# Mutating a minibinder against a DUF2795 protein

Target, a DUF2795 domain-containing protein from Nitrososphaerota (possibly one domain of it): MYLDAARMEKFIKKGDLPPVTSSYGIDSLAEVLRDAVFPITKNELVKKHGWKLIDIDLKTRVPASVVLKQLRKESYRSINDVLAELRRRFETQE

Starting minibinder, 87 residues: PSKRMRRDIRKELIKDAKEAKETLKEIIKEAKKSDSPKAKLIYRVAKYLLSEFKKIKNLSEKNMKRLVELNYFKYQLKAYAEEVFNQ

A model of the two together, with the target as the first chain:
């Protein structure tokens, strides 16, 4: 359990979020997935790690689930498989 | 981010907000079954979160940032409630 319920109420009222990652784009996603255990399904990735916040850029912070739900395979054997599939979503591509 | 990515983010926040309200209603129902201090606390936080989601009337930049915060805390509360009620 990351926070107990009493602490949550205080943070919700103040709008106080935990620190963001130290990077942007795909590297921010990689940082929040470093503790993921593989092999893992897309659904478990979203359930266990989708809540974590990533920085798309300097002003855009979203839950990792926003990008993880774009995964197309049912399961993944490694973090590199996940990142390789999602890398194009973070780059300027057509 | 690209225009496509911005649209995807917007769609997900709307969907997450709808799911979060339903999740919070379920948590409130479960918490009412117990008088334990932990259940009372979960009930109070869940009701507060639900009221905060309901205050969001449009998708302004301010409100989208608030939705990100509220959804993060809803996920944390859901995890805590599952631990308390499923164990």
């Amino acid at each position: 359990m990351y926070l107990d319920a009493a602490r949550m109420e205080k943070f919700i009222k103040k709008g106080d979020l935990p620190p963001v990652t130290s990077s942007y784009g795909i590297d921010s996603l990689a940082e929040v997935l470093r503790d993921a255990v593989f092999p893992i399904t897309k659904n478990e990735l979203v359930k266990k790690h989708g809540w974590k916040l990533i920085d798309i850029d300097l002003k855009t912070r979203v839950p990792a689930s926003v990008v993880l739900k774009q995964l197309r395979k049912e399961s993944y054997r490694s973090i590199n498989d996940v990142l390789a599939e999602l890398r194009r979503r973070f780059e300027t591509q057509e | 981010p690209s225009k496509r990515m911005r649209r995807d983010i917007r769609k997900e926040l709307i969907k997450d907000a709808k799911e979060a309200k339903e999740t919070l209603k379920e948590i409130i129902k479960e918490a009412k079954k117990s008088d334990s201090p932990k259940a009372k606390l979960i009930y109070r936080v869940a009701k507060y979160l639900l009221s905060e989601f309901k205050k969001i009337k449009n998708l302004s930049e301010k409100n989208m940032k608030r939705l990100v915060e509220l959804n993060y805390f809803k996920y944390q509360l859901k995890a805590y409630a599952e631990e308390v009620f499923n164990q």

The target site includes a helical stretch carrying Ala5, Met8, Phe11 and Ile12, loops bearing Leu17 and Trp51, and a strand-and-helix region around Pro63, Val66 and Lys69. The binder meets it with three helices.

All structures and mutation effects here are computed, not measured. Each design is compared with the baseline, the best design so far, and every mutation is in the binder.

## 1. Tyr75His

Is the Tyr75His variant a weaker or stronger partner for the target?

Result: Stronger, by prediction, so it becomes the baseline. Both rings pack on target Trp51 from helix 3. Elsewhere, binder Glu12 gains a hydrogen bond to target Ser65 and binder Val68 reaches target Leu53, while two other contacts lapse. The smaller ring may let the binder settle more snugly.

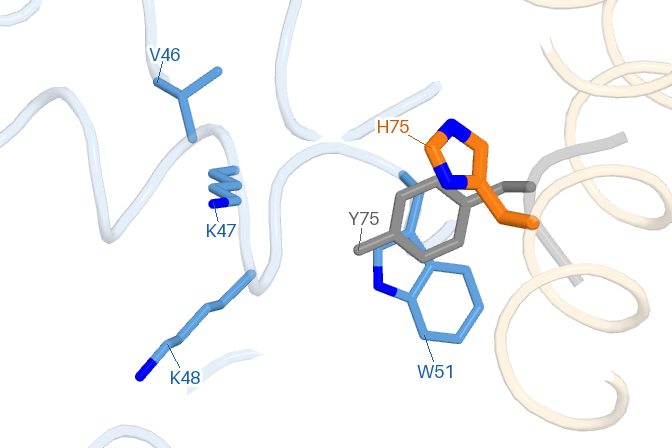
Tyr75His near target Lys47 and Trp51, with the old side chain gray, the new one orange and target residues blue. Dashes in these pictures mark polar contacts in a single prediction; some don't hold up in repeat predictions, and the text doesn't count them.

## 2. Gln76Asp

Does Gln76Asp make the binder hold the target more tightly or more loosely?

Result: Far more loosely, the prediction says. In helix 3, glutamine packs against target Leu3, Met8 and Trp51. With aspartate, the complex cannot be modelled reliably. A short, charged side chain probably suits these nonpolar surroundings poorly.

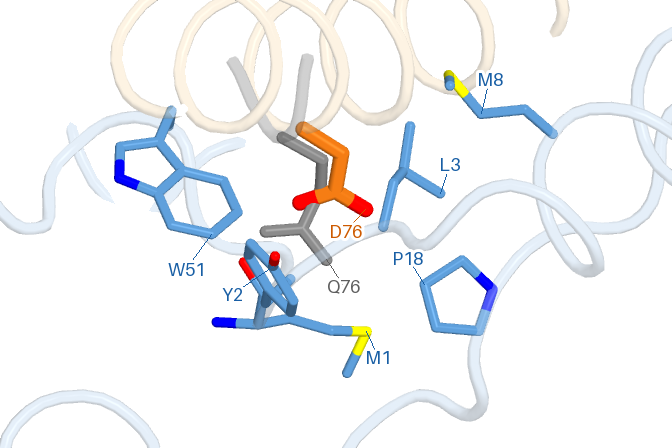
Gln76Asp with target Leu3, Met8 and Trp51.

## 3. Glu12Gln

Any binding penalty from Glu12Gln?

Result: Yes, a predicted penalty. The helix 1 glutamate forms a salt bridge with target Lys69, hydrogen-bonds to target Ser65 and packs on target Val66. Glutamine keeps the Val66 contact but offers Lys69 only a neutral hydrogen bond and loses Ser65, suggesting that the charge matters.

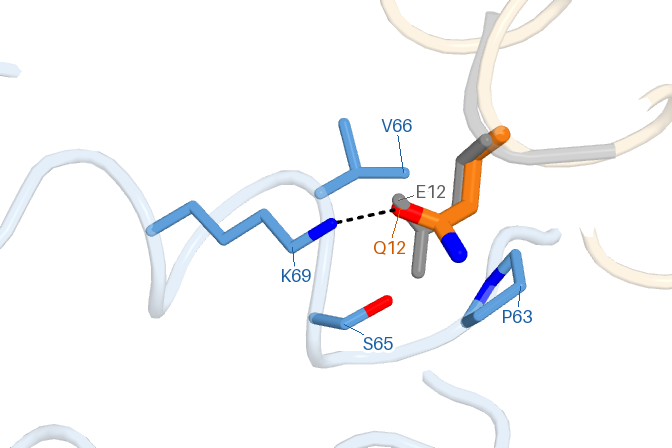
Glu12Gln with target Ser65, Val66 and Lys69.

## 4. Phe73Tyr

True or false: with Phe73Tyr, the binder no longer binds as well as the baseline.

Result: False; it is predicted to bind better, and tyrosine is kept. The helix 3 ring still packs on target Met8, Phe11, Ile12 and Leu17, though it leaves Pro18. A new hydrogen bond to the backbone of target Asp16 may help, without necessarily being the only way to suit this pocket.

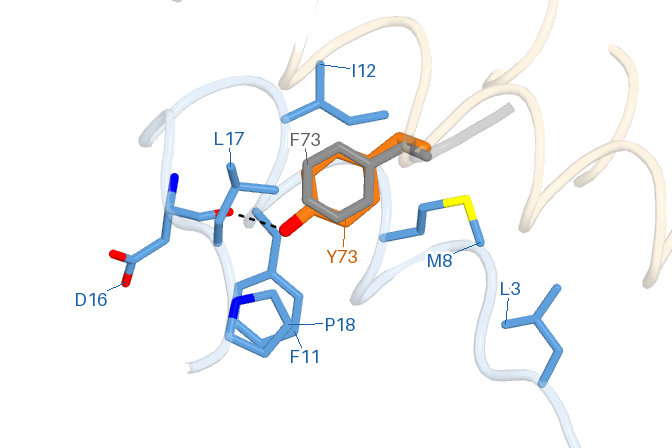
Phe73Tyr among target Met8, Phe11, Ile12, Asp16 and Leu17.

## 5. Val68Arg+Glu83Met

Does Val68Arg+Glu83Met improve binding over the baseline?

Result: No, predicted binding declines sharply, and no dependable binding arrangement emerges. In the baseline, binder Val68 packs on target Leu53, while binder Glu83 only grazes target Tyr2. A long, charged arginine may fit badly against the leucine, but neither mutation is tested alone.

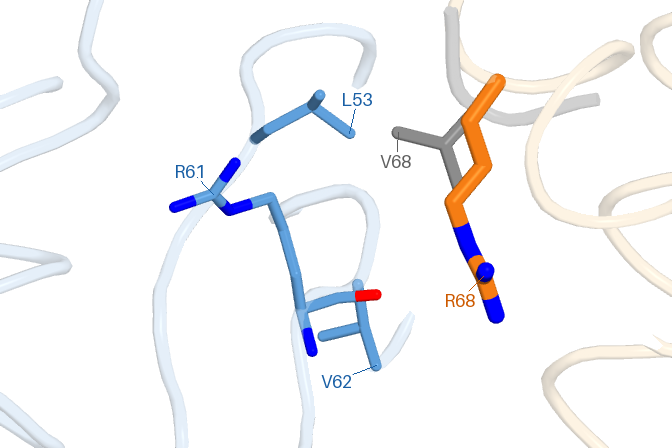
Val68Arg with target Leu53, Arg61 and Val62.

## 6. Leu41Met+Glu69Met

Does Leu41Met+Glu69Met make a weaker or stronger partner?

Result: Stronger, it appears from the modelling, and both are carried forward. In helix 2, Met41 extends leucine's contact with target Ala5 to Ala6. In helix 3, Met69 keeps glutamate's contacts with target Gly15 and Leu17 and adds Ile12, although binder Arg66 loses its hydrogen bond to that residue's backbone. Flexible, nonpolar chains plausibly suit both patches, but the credit cannot be divided.

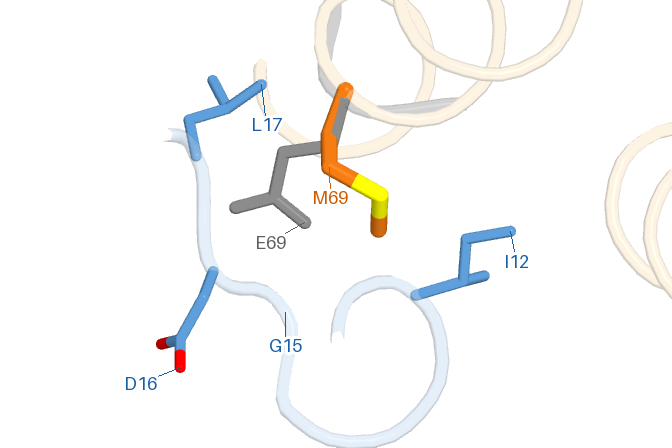
Glu69Met with target Ile12, Gly15 and Leu17.

## 7. Tyr72Pro+Leu77Ala

Is binding tighter or looser with Tyr72Pro+Leu77Ala?

Result: Much looser, as computed, with the binder's placement left uncertain. Binder Tyr72 normally spans target Leu17, Pro18, Trp51 and Leu53, and binder Leu77 rests on target Met8. Both mutations remove packing surface, and proline may also distort helix 3. Either could be responsible.

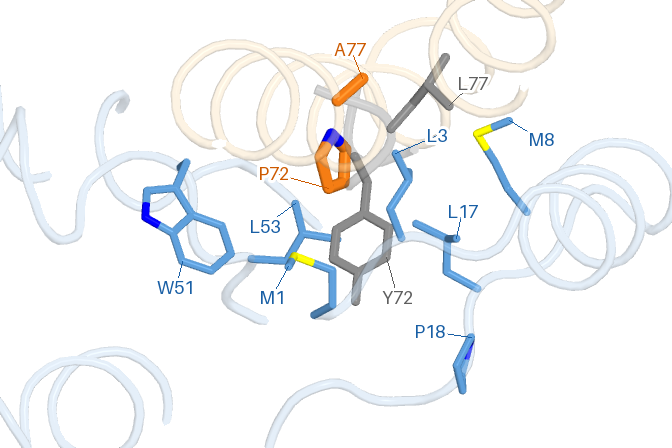
Tyr72Pro+Leu77Ala with target Met8, Leu17, Pro18, Trp51 and Leu53.

## 8. Glu12Asp+Met69Gln

Does Glu12Asp+Met69Gln carry a binding penalty?

Result: Yes, a large predicted one. Aspartate keeps the salt bridge to target Lys69 but loses glutamate's packing and its hydrogen bond to target Ser65. Glutamine hydrogen-bonds to the backbone of target Gly15 and still touches Leu17, but gives up Ile12. Lost packing at either position could contribute.

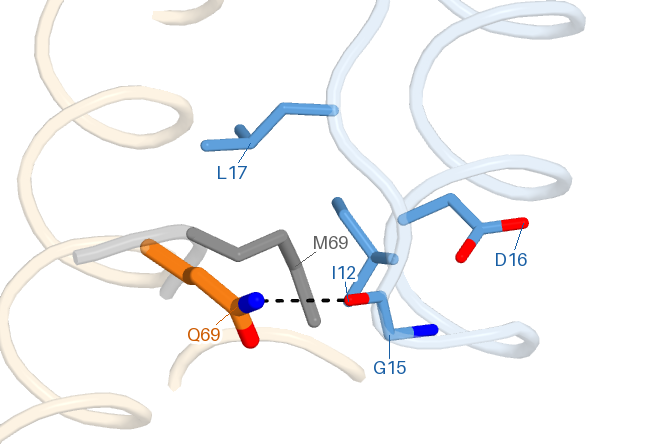
Met69Gln with target Ile12, Gly15 and Leu17.

## 9. Glu12Gln+Met41Leu

True or false: Glu12Gln+Met41Leu binds less well than the baseline.

Result: True, according to the prediction. Binder Gln12 packs on target Val66 and Lys69 but lacks the salt bridge and the Ser65 hydrogen bond. Leucine touches target Ala5 and Ala6 just as methionine does. Glu12Gln is already unfavorable alone, so this says little about position 41.

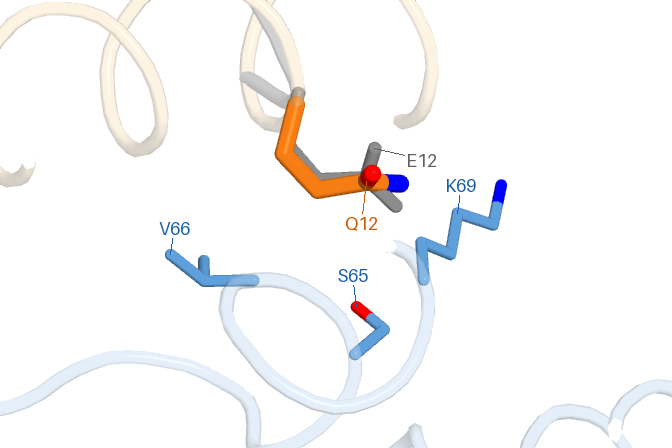
Glu12Gln beside target Ser65, Val66 and Lys69.

## 10. Tyr73Ile

Compared with the baseline, has Tyr73Ile improved binding?

Result: No, predicted binding is on a par, and tyrosine stays. Isoleucine keeps target Met8, Phe11 and Ile12 but loses Leu3 and the hydrogen bond to the target Asp16 backbone. New contacts from binder Asp8 and Val45 may compensate. Neither the ring nor its hydrogen bond seems essential.

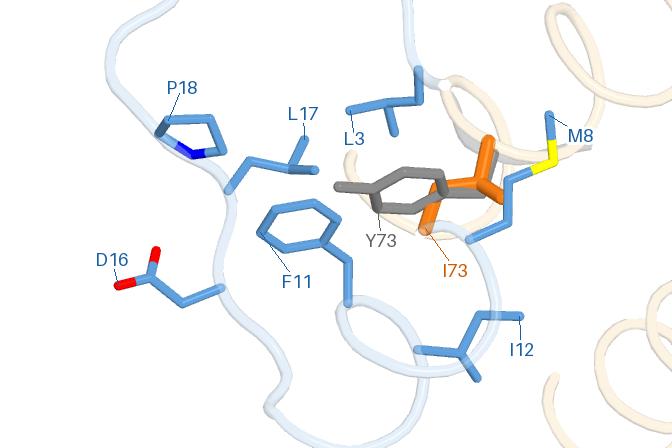
Tyr73Ile among target Leu3, Met8, Phe11, Ile12 and Asp16.

## 11. His75Tyr

Is the His75Tyr variant a weaker or stronger partner?

Result: Weaker, by prediction. Tyrosine still packs on target Trp51, but the contacts of binder Glu12 with target Ser65 and binder Val68 with target Leu53 disappear. This mirrors design 1, supporting the idea that the ring influences how the whole binder sits.

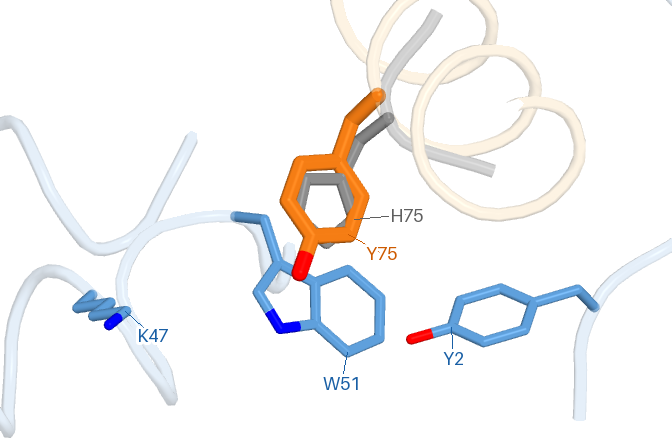
His75Tyr with target Tyr2, Lys47 and Trp51.

## 12. Glu12Gln+His75Tyr

Does Glu12Gln+His75Tyr tighten or loosen binding?

Result: It loosens predicted binding greatly. Glutamine forfeits the salt bridge to target Lys69 and the hydrogen bond to target Ser65, while tyrosine keeps the contact with target Trp51. Each mutation is unfavorable alone, and their costs seem to accumulate.

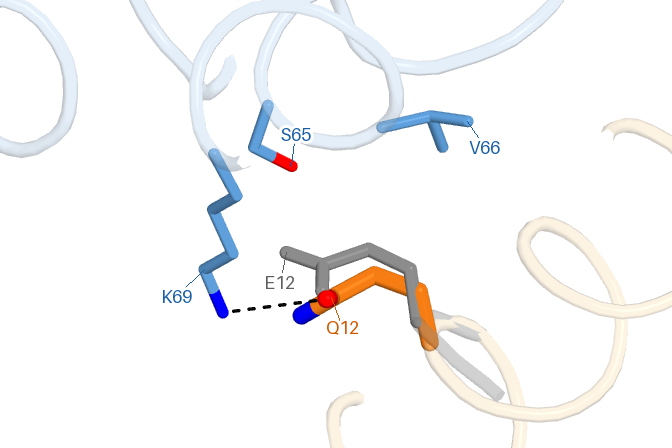
Glu12Gln next to target Ser65, Val66 and Lys69.

## 13. Arg4Phe+Leu77Phe

Any binding penalty from Arg4Phe+Leu77Phe?

Result: Yes, a heavy one is predicted. In helix 1, Arg4 packs on target Arg89 despite their like charges, whereas phenylalanine finds no lasting contact. Binder Phe77 keeps target Met8 and adds Ala5, but binder Met41 loses Ala5. Lost packing or crowding could be the cause; the pair does not distinguish them.

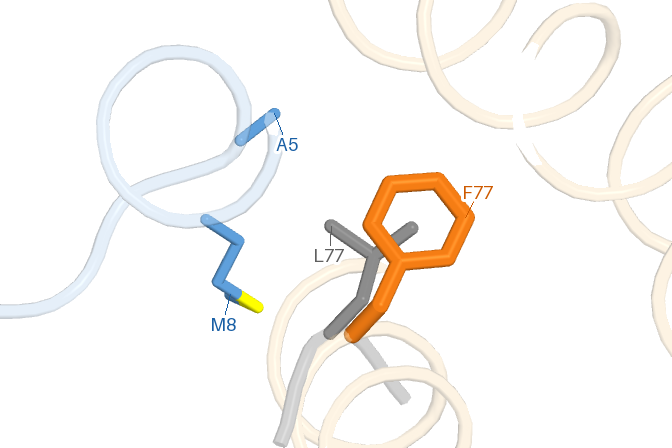
Leu77Phe with target Ala5 and Met8.

## 14. Pro1Lys

True or false: Pro1Lys weakens binding relative to the baseline.

Result: True; the computed drop is large. The binder's N-terminal proline packs on target Thr60, while lysine merely brushes target Gln93. Binder Met5 also loses target Val67 and Arg89. The rigid proline may help hold the start of helix 1 against the target.

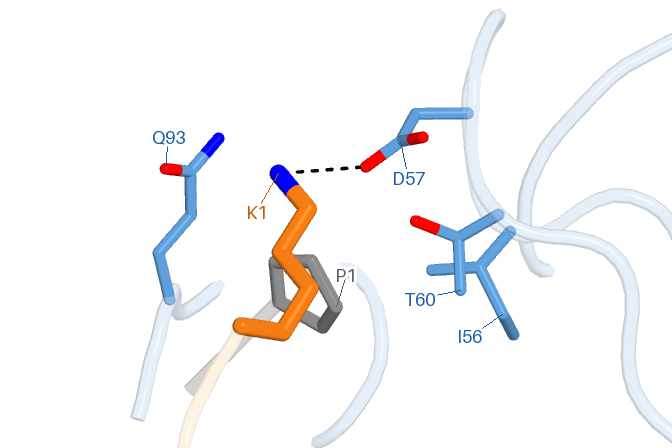
Pro1Lys with target Ile56, Thr60 and Gln93.

## 15. Asp8Tyr+His75Gln

Does Asp8Tyr+His75Gln improve on the baseline?

Result: No, predicted binding falls steeply. In helix 1, aspartate hardly reaches target Val66 and Gln70; tyrosine packs on both and hydrogen-bonds to the Val66 backbone. Glutamine, like histidine, touches target Trp51. However, binder Met5 loses target Val67 and Arg89. The bulky tyrosine may displace helix 1, though neither mutation is isolated.

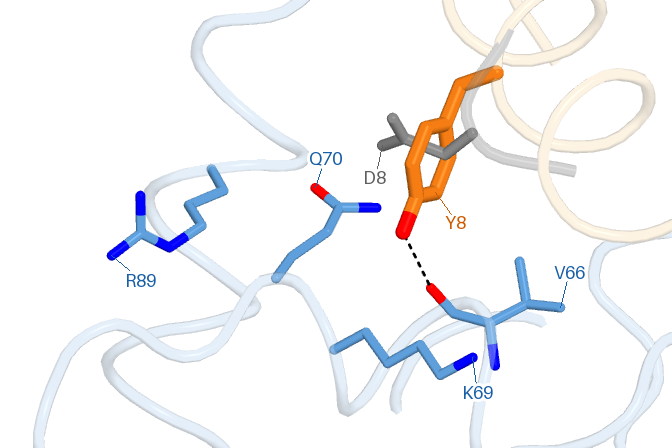
Asp8Tyr with target Val66, Gln70 and Arg89.

## 16. Tyr48Ala

Does Tyr48Ala give the target a weaker or stronger partner?

Result: Weaker, the modelling suggests. From helix 2, tyrosine covers target Ile12 and Lys13. Alanine scarcely reaches the isoleucine, so the loss probably reflects the surface left uncovered.

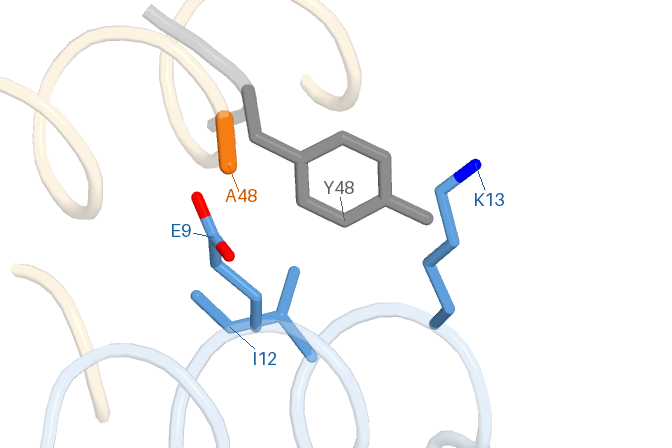
Tyr48Ala with target Glu9, Ile12 and Lys13.

## 17. Arg66Gln

Does the Arg66Gln variant bind more tightly or more loosely?

Result: Far more loosely, by prediction. Neither the baseline's arginine nor glutamine makes a consistent target contact from this helix 3 position, so the contacts do not explain the drop.

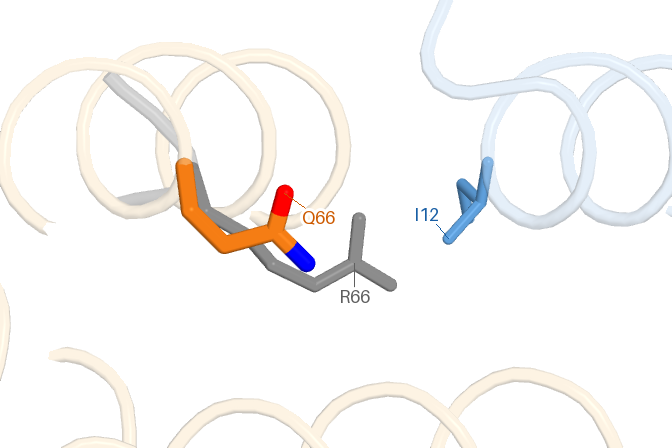
Arg66Gln near target Ile12.

## 18. Glu12Asp

Is there a binding penalty for Glu12Asp alone?

Result: Yes, a large predicted penalty, enough to account for design 8. The salt bridge to target Lys69 survives, but the hydrogen bond to target Ser65 and the packing on target Val66 and Lys69 do not. Binder Met5 also loses target Val67 and Arg89. Taken with Glu12Gln, this suggests the position needs both length and negative charge.

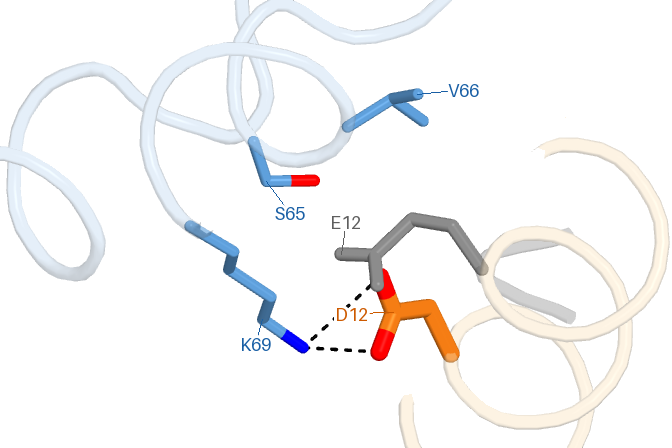
Glu12Asp with target Ser65, Val66 and Lys69.

## 19. Asp16Leu

True or false: with Asp16Leu, the binder no longer matches the baseline's binding.

Result: False; predicted binding improves, and leucine is kept. In helix 1, aspartate only skims target Pro63, whereas leucine packs on it. Binder Val68 also gains target Val62 and Pro63. A nonpolar side chain probably completes a small hydrophobic cluster here.

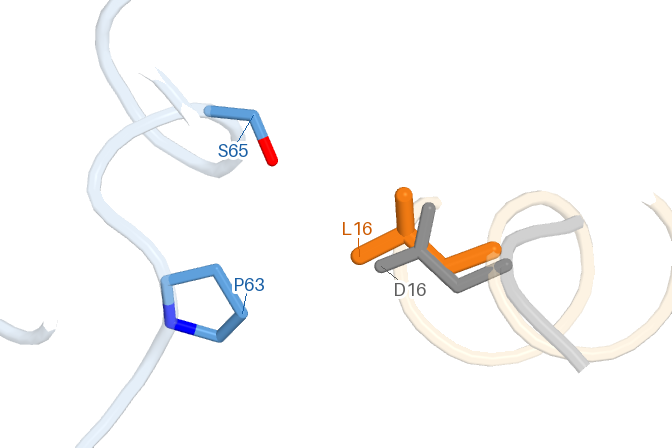
Asp16Leu with target Pro63 and Ser65.

## What the target wants

The best design carries Asp16Leu+Leu41Met+Glu69Met+Phe73Tyr+Tyr75His. It is predicted to bind far better than the start, with a confidently modelled interface.

Final sequence: PSKRMRRDIRKELIKLAKEAKETLKEIIKEAKKSDSPKAKMIYRVAKYLLSEFKKIKNLSEKNMKRLVMLNYYKHQLKAYAEEVFNQ

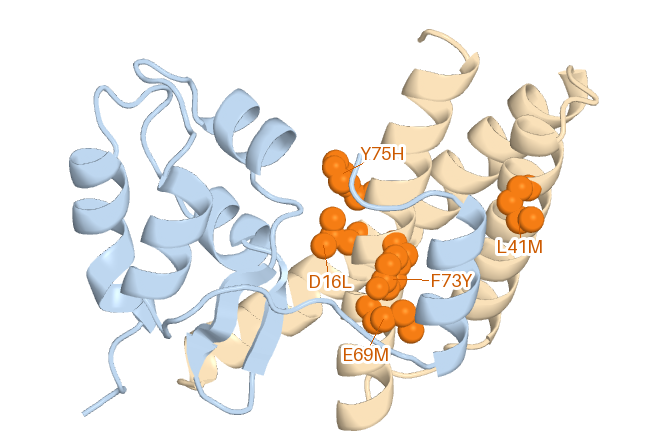
The final complex, with the target pale blue, the binder pale orange and side chains that differ from the start as orange spheres.

The predictions favor broad, mostly nonpolar coverage of target Met8, Phe11, Ile12, Leu17 and Trp51. On the binder, that means tyrosine or isoleucine at 73, histidine over tyrosine at 75, a large side chain at 48 and neutral glutamine at 76. Methionines at 41 and 69 are favored as a pair. Binder Val68, Tyr72 and Leu77 also supply packing, though they are only tested alongside other mutations.

Along helix 1, the predictions favor glutamate at 12, facing target Ser65 and Lys69, and leucine at 16, against target Pro63. They also favor keeping binder Pro1 and, for reasons the contacts leave unclear, Arg66.

They argue against aspartate at 76, shortening or neutralizing binder Glu12, and trimming binder Tyr48. Proline within helix 3 and extra bulk at 8, 68 or 77 deserve caution, although each appears only in a double mutant.